A cysteine flanked by two arginines marks one strand of the site on this target, a thioesterase from Alphaproteobacteria. The binder is a 69-residue minibinder. Every structure and binding effect described here is predicted by computation rather than measured.

Target sequence: MGPREAYRYWTAIPTRFSDNDMLGHINNVVYFRFFETVVVQFLIEQASLNWQTDPIVPFAIDIRCRFCRPLAYPAAVDAGLVIGTLGTSSVRYDIALHAAGDQAAAAVGHFVHVYVDRQTERPVPIPAPIRAVYERFLAP

Starting binder: GRVTEFVVRSKGRLIDEVLEAAARGAQGATVTPPPASASLDATVDELARAYEELRETGEWAIVLRREDN

Computed backbone of the complex, before any changes:
């Protein structure tokens, strides 16, 4: 959907000159990195996830992005997420990217994590403390 | 709209490697398609099962889908 009020967690991501392609717009693949950035920052800040030490970690398994309008350095990107669907082992984050100061979304999409045992890489249930965080950020 | 799909194994930083490979190979690269259950309408539970099936028989990968207006 895209409007700012649909999303429950926001962070500002600085852009870099090297993100721009030769046309002066942020390269399309960088948008997926912005998706990952807001998801990972959310998990670190809200769920205290530590990819280096936690025995159960999330793997990205599906990322979708609809490009609505270009982003460009030097404007920062406001990235917002909300929890769209919560499964046993997996979660969908619904995400919007806005150029700072813009009310219209530059991109909308989603990001899906599956929680796995670090050593076997097999799916396991989302740890209860993390699930509780997700429940606080569910879409209405 | 256009849909671009990429099938890549991810372990944290692997999303960057997937995105770079997709950018380099967009015109001619062969990308392993996702399993049938990883359709555009797949639920998160269906995606988790698809991941586990591919992990057991081969490399699991990220499905990257892009729709343009």
């Amino acid at each position: 959907m895209g409007p700012r009020e649909a999303y429950r967690y926001w962070t500002a991501i600085p852009t870099r000159f090297s993100d721009n392609d030769m046309l002066g717009h942020i390269n399309n693949v960088v948008y997926f990195r912005f998706f990952e950035t807001v998801v990972v920052q959310f998990l670190i800040e809200q769920a205290s996830l530590n990819w280096q030490t936690d025995p159960i970690v999330p793997f990205a398994i599906d990322i979708r992005c609809r490009f609505c309008r270009p982003l460009a350095y030097p404007a920062a990107v406001d990235a917002g997420l909300v929890i769209g669907t919560l499964g046993t082992s997996s979660v969908r984050y619904d995400i919007a990217l806005h150029a700072a100061g813009d009310q219209a979304a530059a991109a909308v999409g989603h990001f899906v994590h599956v929680y796995v045992d670090r050593q076997t890489e097999r799916p396991v249930p989302i740890p209860a403390p993390i699930r509780a965080v997700y429940e606080r950020f569910l879409a209405p | 709209g256009r849909v671009t799909e990429f099938v890549v194994r991810s372990k944290g930083r692997l999303i960057d490697e997937v995105l770079e490979a997709a950018a380099r190979g967009a015109q001619g690269a062969t990308v392993t398609p996702p399993p049938a259950s990883a359709s555009l309408d797949a639920t998160v539970d269906e995606l988790a099962r698809a991941y586990e099936e591919l992990r057991e028989t081969g490399e699991w990968a990220i499905v990257l889908r892009r729709e343009d207006n």

Mutations are always in the binder, and target residues are labelled as such.

## Round 1: Y51 and R65

Y51->W changes helix 2 and R65->T changes strand 3 of the starting design, which has no reliable placement on the target. The pair renders the binder less potent in predicted binding. The variant is also unplaced, so contacts cannot explain the decline.

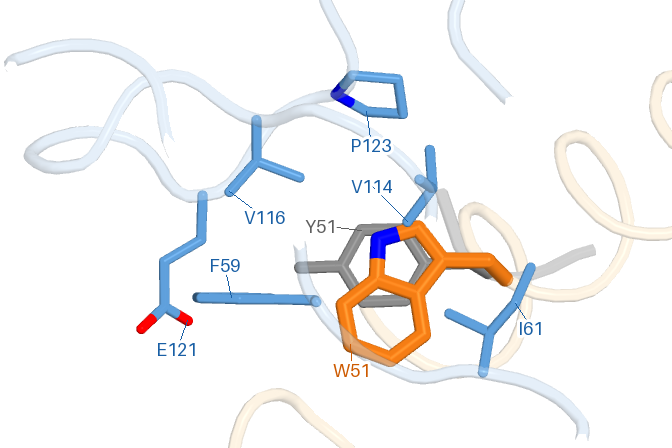
Y51->W near target F59, I61 and V114, with the old side chain gray, the new one orange and target residues blue. In every panel, a dashed line is a polar contact in that particular model; some don't hold up in repeat predictions, and the text doesn't count them.

## Round 2: E5, P33 and P34

Again from the start, E5->D alters strand 1, while P33->I and P34->R alter strand 2. With these, the binder is predicted to hold the target far more firmly and becomes the running best.

I33 packs against target I63, and their backbones hydrogen-bond. R34 forms a salt bridge with target D62, despite lying near target R64. D5 makes no lasting contact. Proline lacks a backbone NH, so removing two plausibly lets the strands pair.

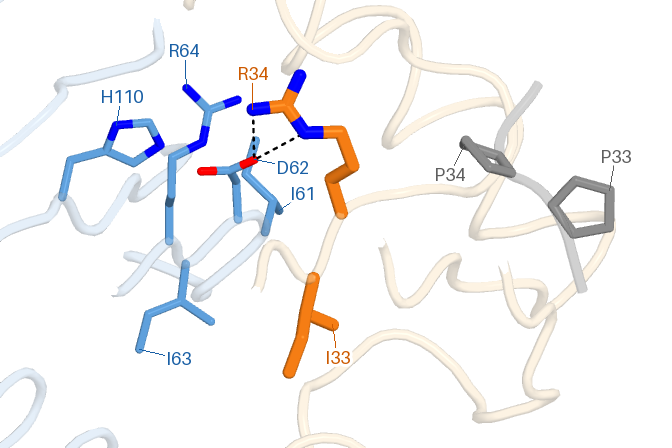
P33->I and P34->R beside target D62, I63 and R64, with the old binder laid onto the new pose.

## Round 3: R34 and R49

R34->P replaces the partner of target D62, and R49->A changes a helix 2 residue without stable contacts. As a result, much predicted affinity is lost. The binder no longer docks convincingly, probably because proline removes the salt bridge and disturbs the strand.

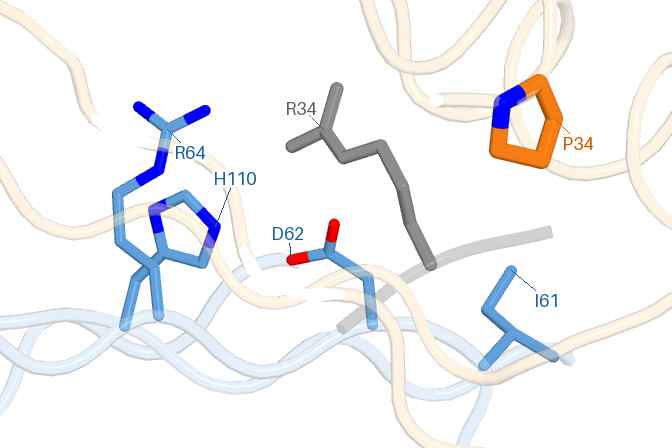
R34->P near target D62 and R64, with the variant laid onto the earlier pose.

## Round 4: E20 and E67

E20->R changes a helix 1 residue grazing target V29, and E67->N changes a loop residue salt-bridged to target R66. The pair is expected to leave the complex about as stable, and is not kept. R20 still grazes target V29, while N67 loses the bridge, which appears dispensable here.

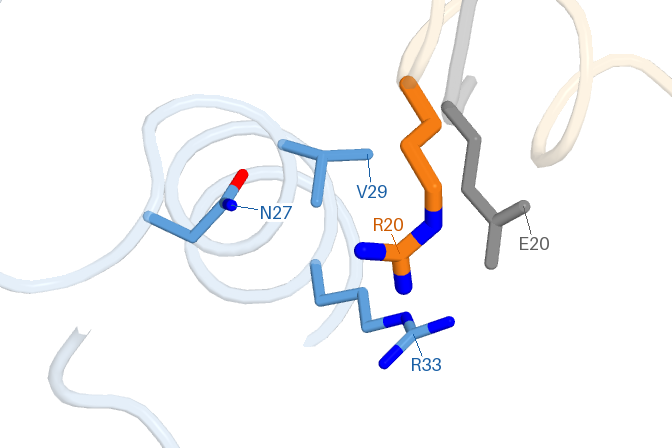
E20->R near target N27, V29 and R33.

## Round 5: R34 and R55

R34->P, opposite target D62, now accompanies R55->L in helix 2. R55 hydrogen-bonds to the backbone of target T120 and E121. The modelled variant binds far less tightly than the running best and has no dependable placement. The proline, shared with round 3, is the likelier cause.

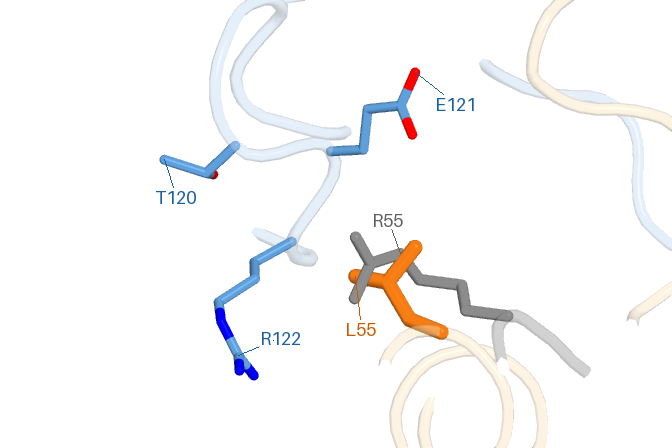
R55->L beside target T120, E121 and R122.

## Round 6: I33, L47 and A48

I33->F changes the partner of target I63. In helix 2, L47->R replaces a leucine against target D62 and V112, and A48->L enlarges a lightly contacting alanine. Together they render the binder much less potent in predicted binding.

F33 keeps only the backbone bond, and R47 approaches positively charged target R92. L48 gains packing, but binder V44 loses contacts with target T85, S90 and R92. Repulsion and crowding may displace the helix.

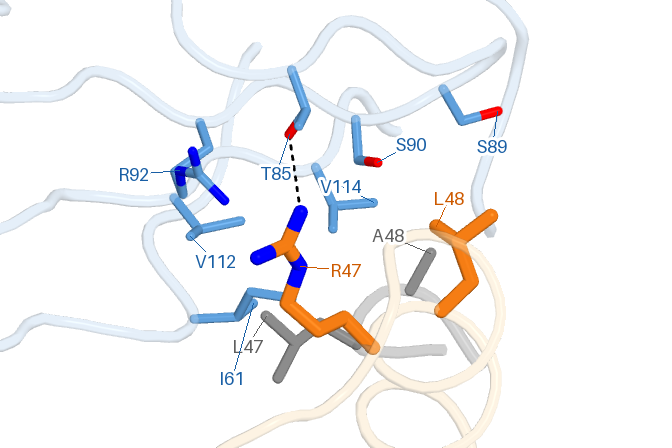
L47->R and A48->L among target S90, R92, V112 and V114.

## Round 7: Q27 and R65

Q27->E changes a loop residue brushing target F67 through P70, and R65->E changes one without lasting contacts. With both, the binder is predicted to hold the target more firmly, and they carry forward.

E27 hydrogen-bonds to target N28, and binder I33 shifts its packing from target I63 to target F32. E65 finds no partner, though negative charge may suit this arginine-rich site.

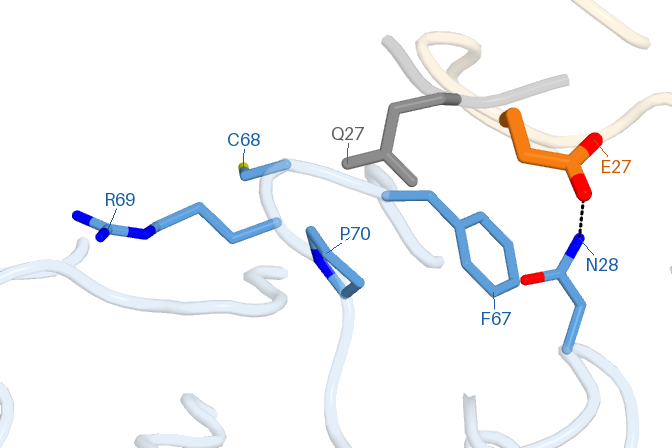
Q27->E near target N28, F67 and R69.

## Round 8: S10, L40 and E67

S10->A in strand 1 and E67->D change residues currently free of the target. L40->P changes a loop residue whose backbone hydrogen-bonds to target R64. Predicted affinity is lost as a result.

P40 drops that bond, although D67 and binder E65 form salt bridges with target R66 and R64, respectively. Proline may constrain the loop unfavorably.

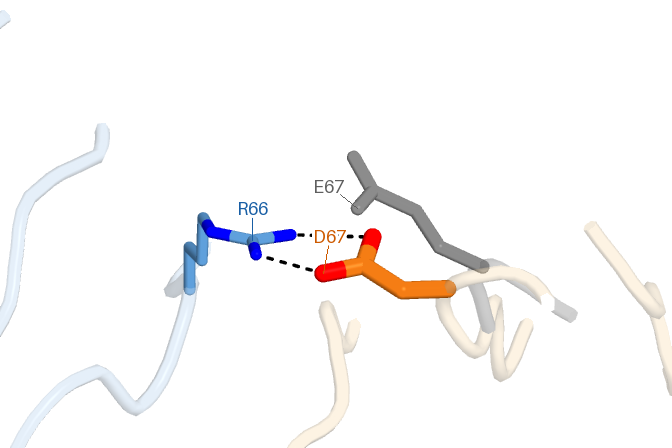
E67->D beside target R66.

## Round 9: A23, A26 and T30

A23->N changes a helix 1 residue against target N28 and V29. A26->D changes a loop contact with target F67, and T30->A a strand 2 contact with target R64 and R66. The set is expected to weaken the complex.

N23 and D26 only skim the target, and A30 retains just target R66. The close-fitting alanine sites seem poorly suited to larger, polar groups.

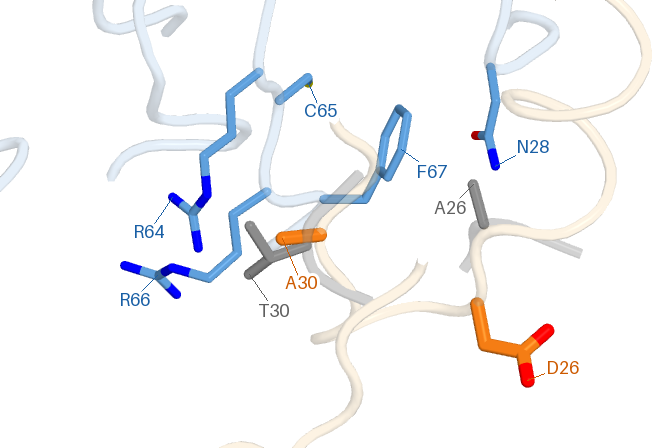
T30->A and A26->D near target R64, R66 and F67.

## Round 10: I15, E56 and E67

I15->S in a loop, E56->R in helix 2 and E67->D all change residues lacking stable target contacts. The modelled variant binds far more tightly than the running best and replaces it.

S15 and R56 stay unengaged. D67 pairs with target R66, binder E65 pairs with target R64, and binder R34 no longer crowds that arginine. Both bridges also appear in round 8, so they alone do not explain the gain.

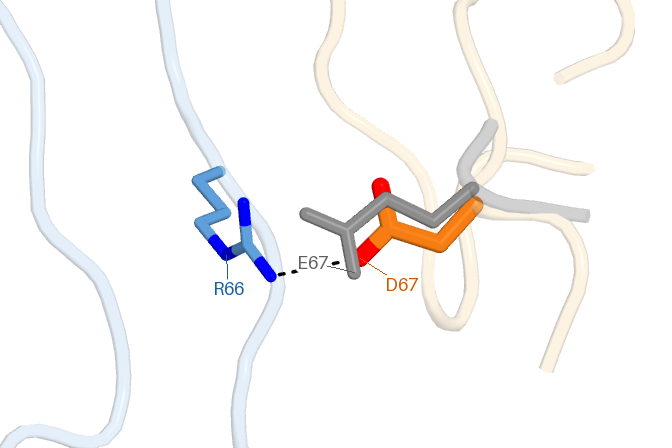
E67->D next to target R66.

## Round 11: D16, L19 and E27

In helix 1, D16->Q replaces the salt-bridge partner of target R33, and L19->F enlarges a residue against target F32. E27->I replaces a hydrogen-bond partner of target N28. These render the binder far less potent in predicted binding.

F19 keeps its packing, but Q16 and I27 make only glancing contacts. The missing polar interactions are the probable cost.

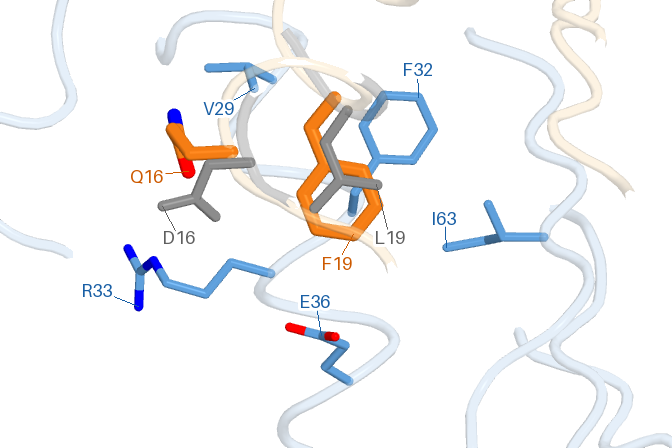
L19->F and D16->Q near target V29, F32 and R33.

## Round 12: L14 and R55

L14->F changes a loop residue resting on target I63, and R55->E reverses the charge bonded to target T120 and E121. With them, the binder is predicted to hold the target less firmly.

F14 adds contact with target A60. E55 loses the hydrogen bonds and sits near acidic target E121, so repulsion may outweigh the extra packing.

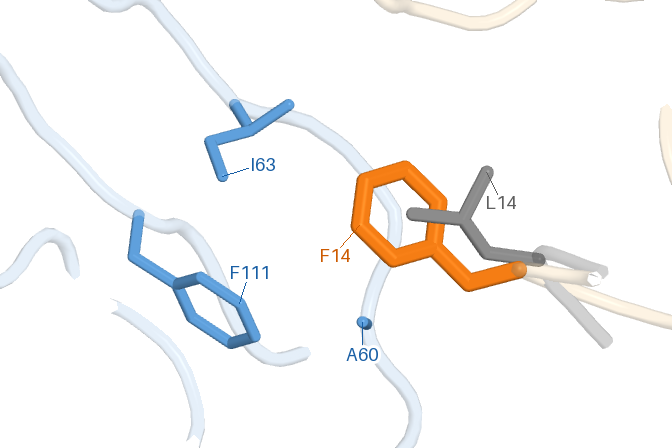
L14->F near target A60, I63 and F111.

## Round 13: A22, E52 and R55

A22->R changes a helix 1 contact with target F32. In helix 2, E52->D shortens a residue touching target R122 and P123, and R55->W replaces the arginine bonded to target backbone. Predicted affinity falls sharply as a result.

R22 disengages, D52 keeps only its salt bridge to target R122, and W55 lies against target E121 without hydrogen bonds. Binder D16, A23 and A26 also lose contacts, suggesting that bulk at position 22 shifts helix 1.

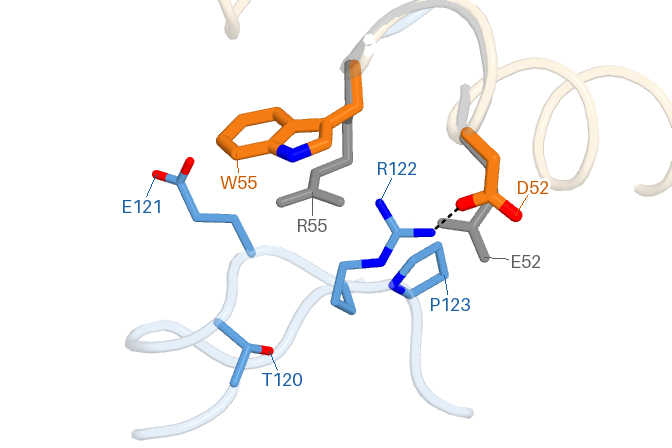
R55->W and E52->D beside target E121, R122 and P123.

## Round 14: R55 and E65

R55->L replaces the hydrogen-bond donor to target T120 and E121, and E65->R replaces the partner of target R64. The pair is expected to leave the complex's strength essentially unchanged, and the running best stays.

Both interactions disappear, while binder L40 regains its backbone bond to target R64. Neither seems essential, which further implicates proline in round 5.

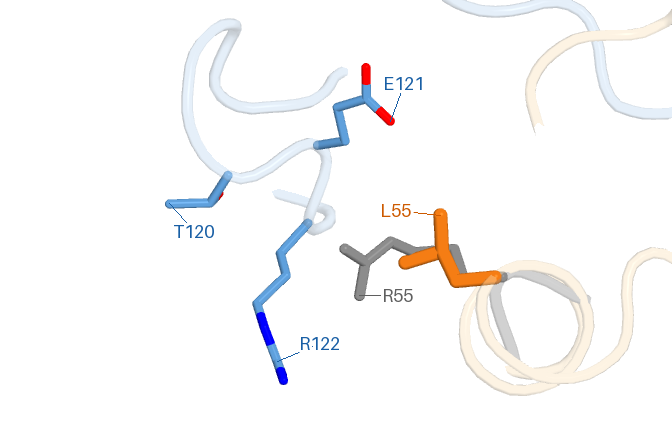
R55->L near target T120, E121 and R122.

## Round 15: A29, T30 and E65

In strand 2, A29->V changes a residue backbone-paired with target F67, and T30->S trims one against target R64 and R66. E65->K reverses the charge facing target R64. The modelled variant binds far less tightly than the running best.

V29 stays paired, but S30 and K65 lose target R64, and binder D16 loses target R33. Since round 14 tolerates a positive residue at 65, the strand mutations are the stronger suspects.

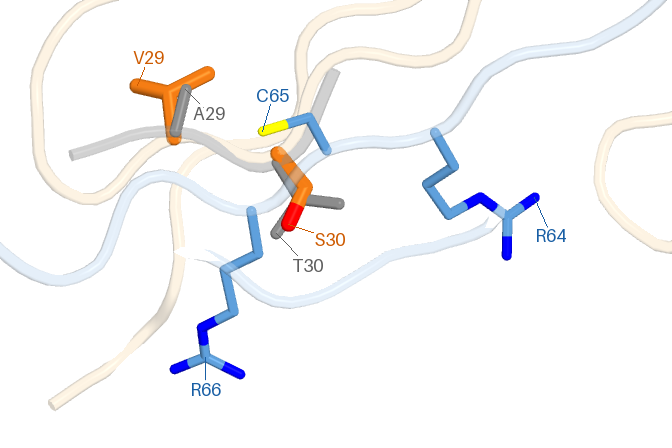
T30->S and A29->V beside target R64, C65 and R66.

## Round 16: E27, Y51 and E65

E27->V and E65->Q replace the partners of target N28 and R64. Y51->G removes a ring lying against target F59, I61, V114, V116 and P123, with a hydrogen bond to the backbone of target E121. The set is expected to weaken the complex greatly.

G51 merely brushes target I61, V27 loses the hydrogen bond and Q65 the salt bridge. Uncovering the hydrophobic patch probably matters most, though no variant isolates it.

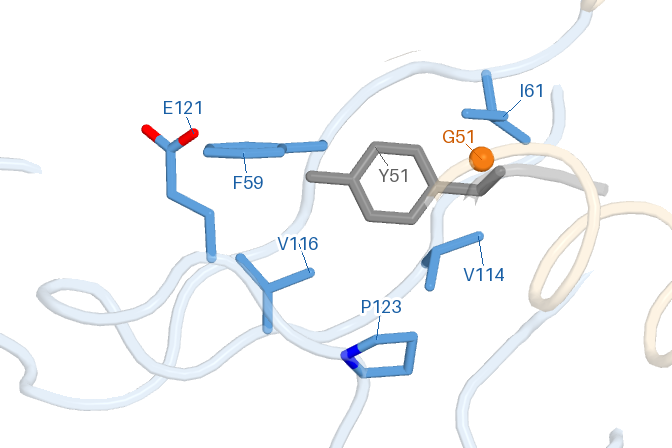
Y51->G among target F59, I61, V114, V116 and P123.

## What the target wants

The best design comes from round 10 and is predicted to bind far better than the start, with a confidently modelled interface. It carries E5->D, I15->S, Q27->E, P33->I, P34->R, E56->R, R65->E and E67->D.

Final binder: GRVTDFVVRSKGRLSDEVLEAAARGAEGATVTIRPASASLDATVDELARAYEELRRTGEWAIVLERDDN

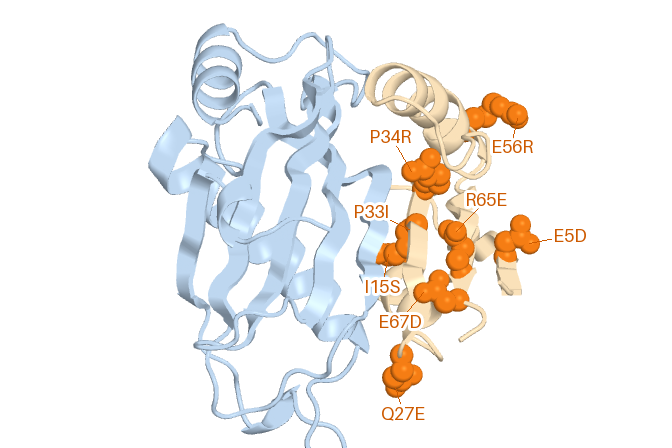
The final complex, with the target pale blue, the binder pale orange and side chains that differ from the start as orange spheres.

The predictions favor a binder strand whose positions 29, 31 and 33 pair with the backbone of target F67, C65 and I63. Threonine at 30, isoleucine at 33 and arginine at 34, facing target D62, suit this strand. Helix 2 fares best with V44, L47 and Y51 covering the target's sheet. Around helix 1, the favored pattern is alanine at 22, 23 and 26, with acids at 16 and 27 reaching target R33 and N28. The contacts at binder positions 55, 65 and 67 look more negotiable.

Because mutations come in groups, the cautions are inferences. The predictions argue against proline at 33, 34 or 40, extra bulk at 22, 29 or 48, and stripping the side chain from 51. They also disfavor positive charge at 47 beside target R92 and negative charge at 55 beside target E121.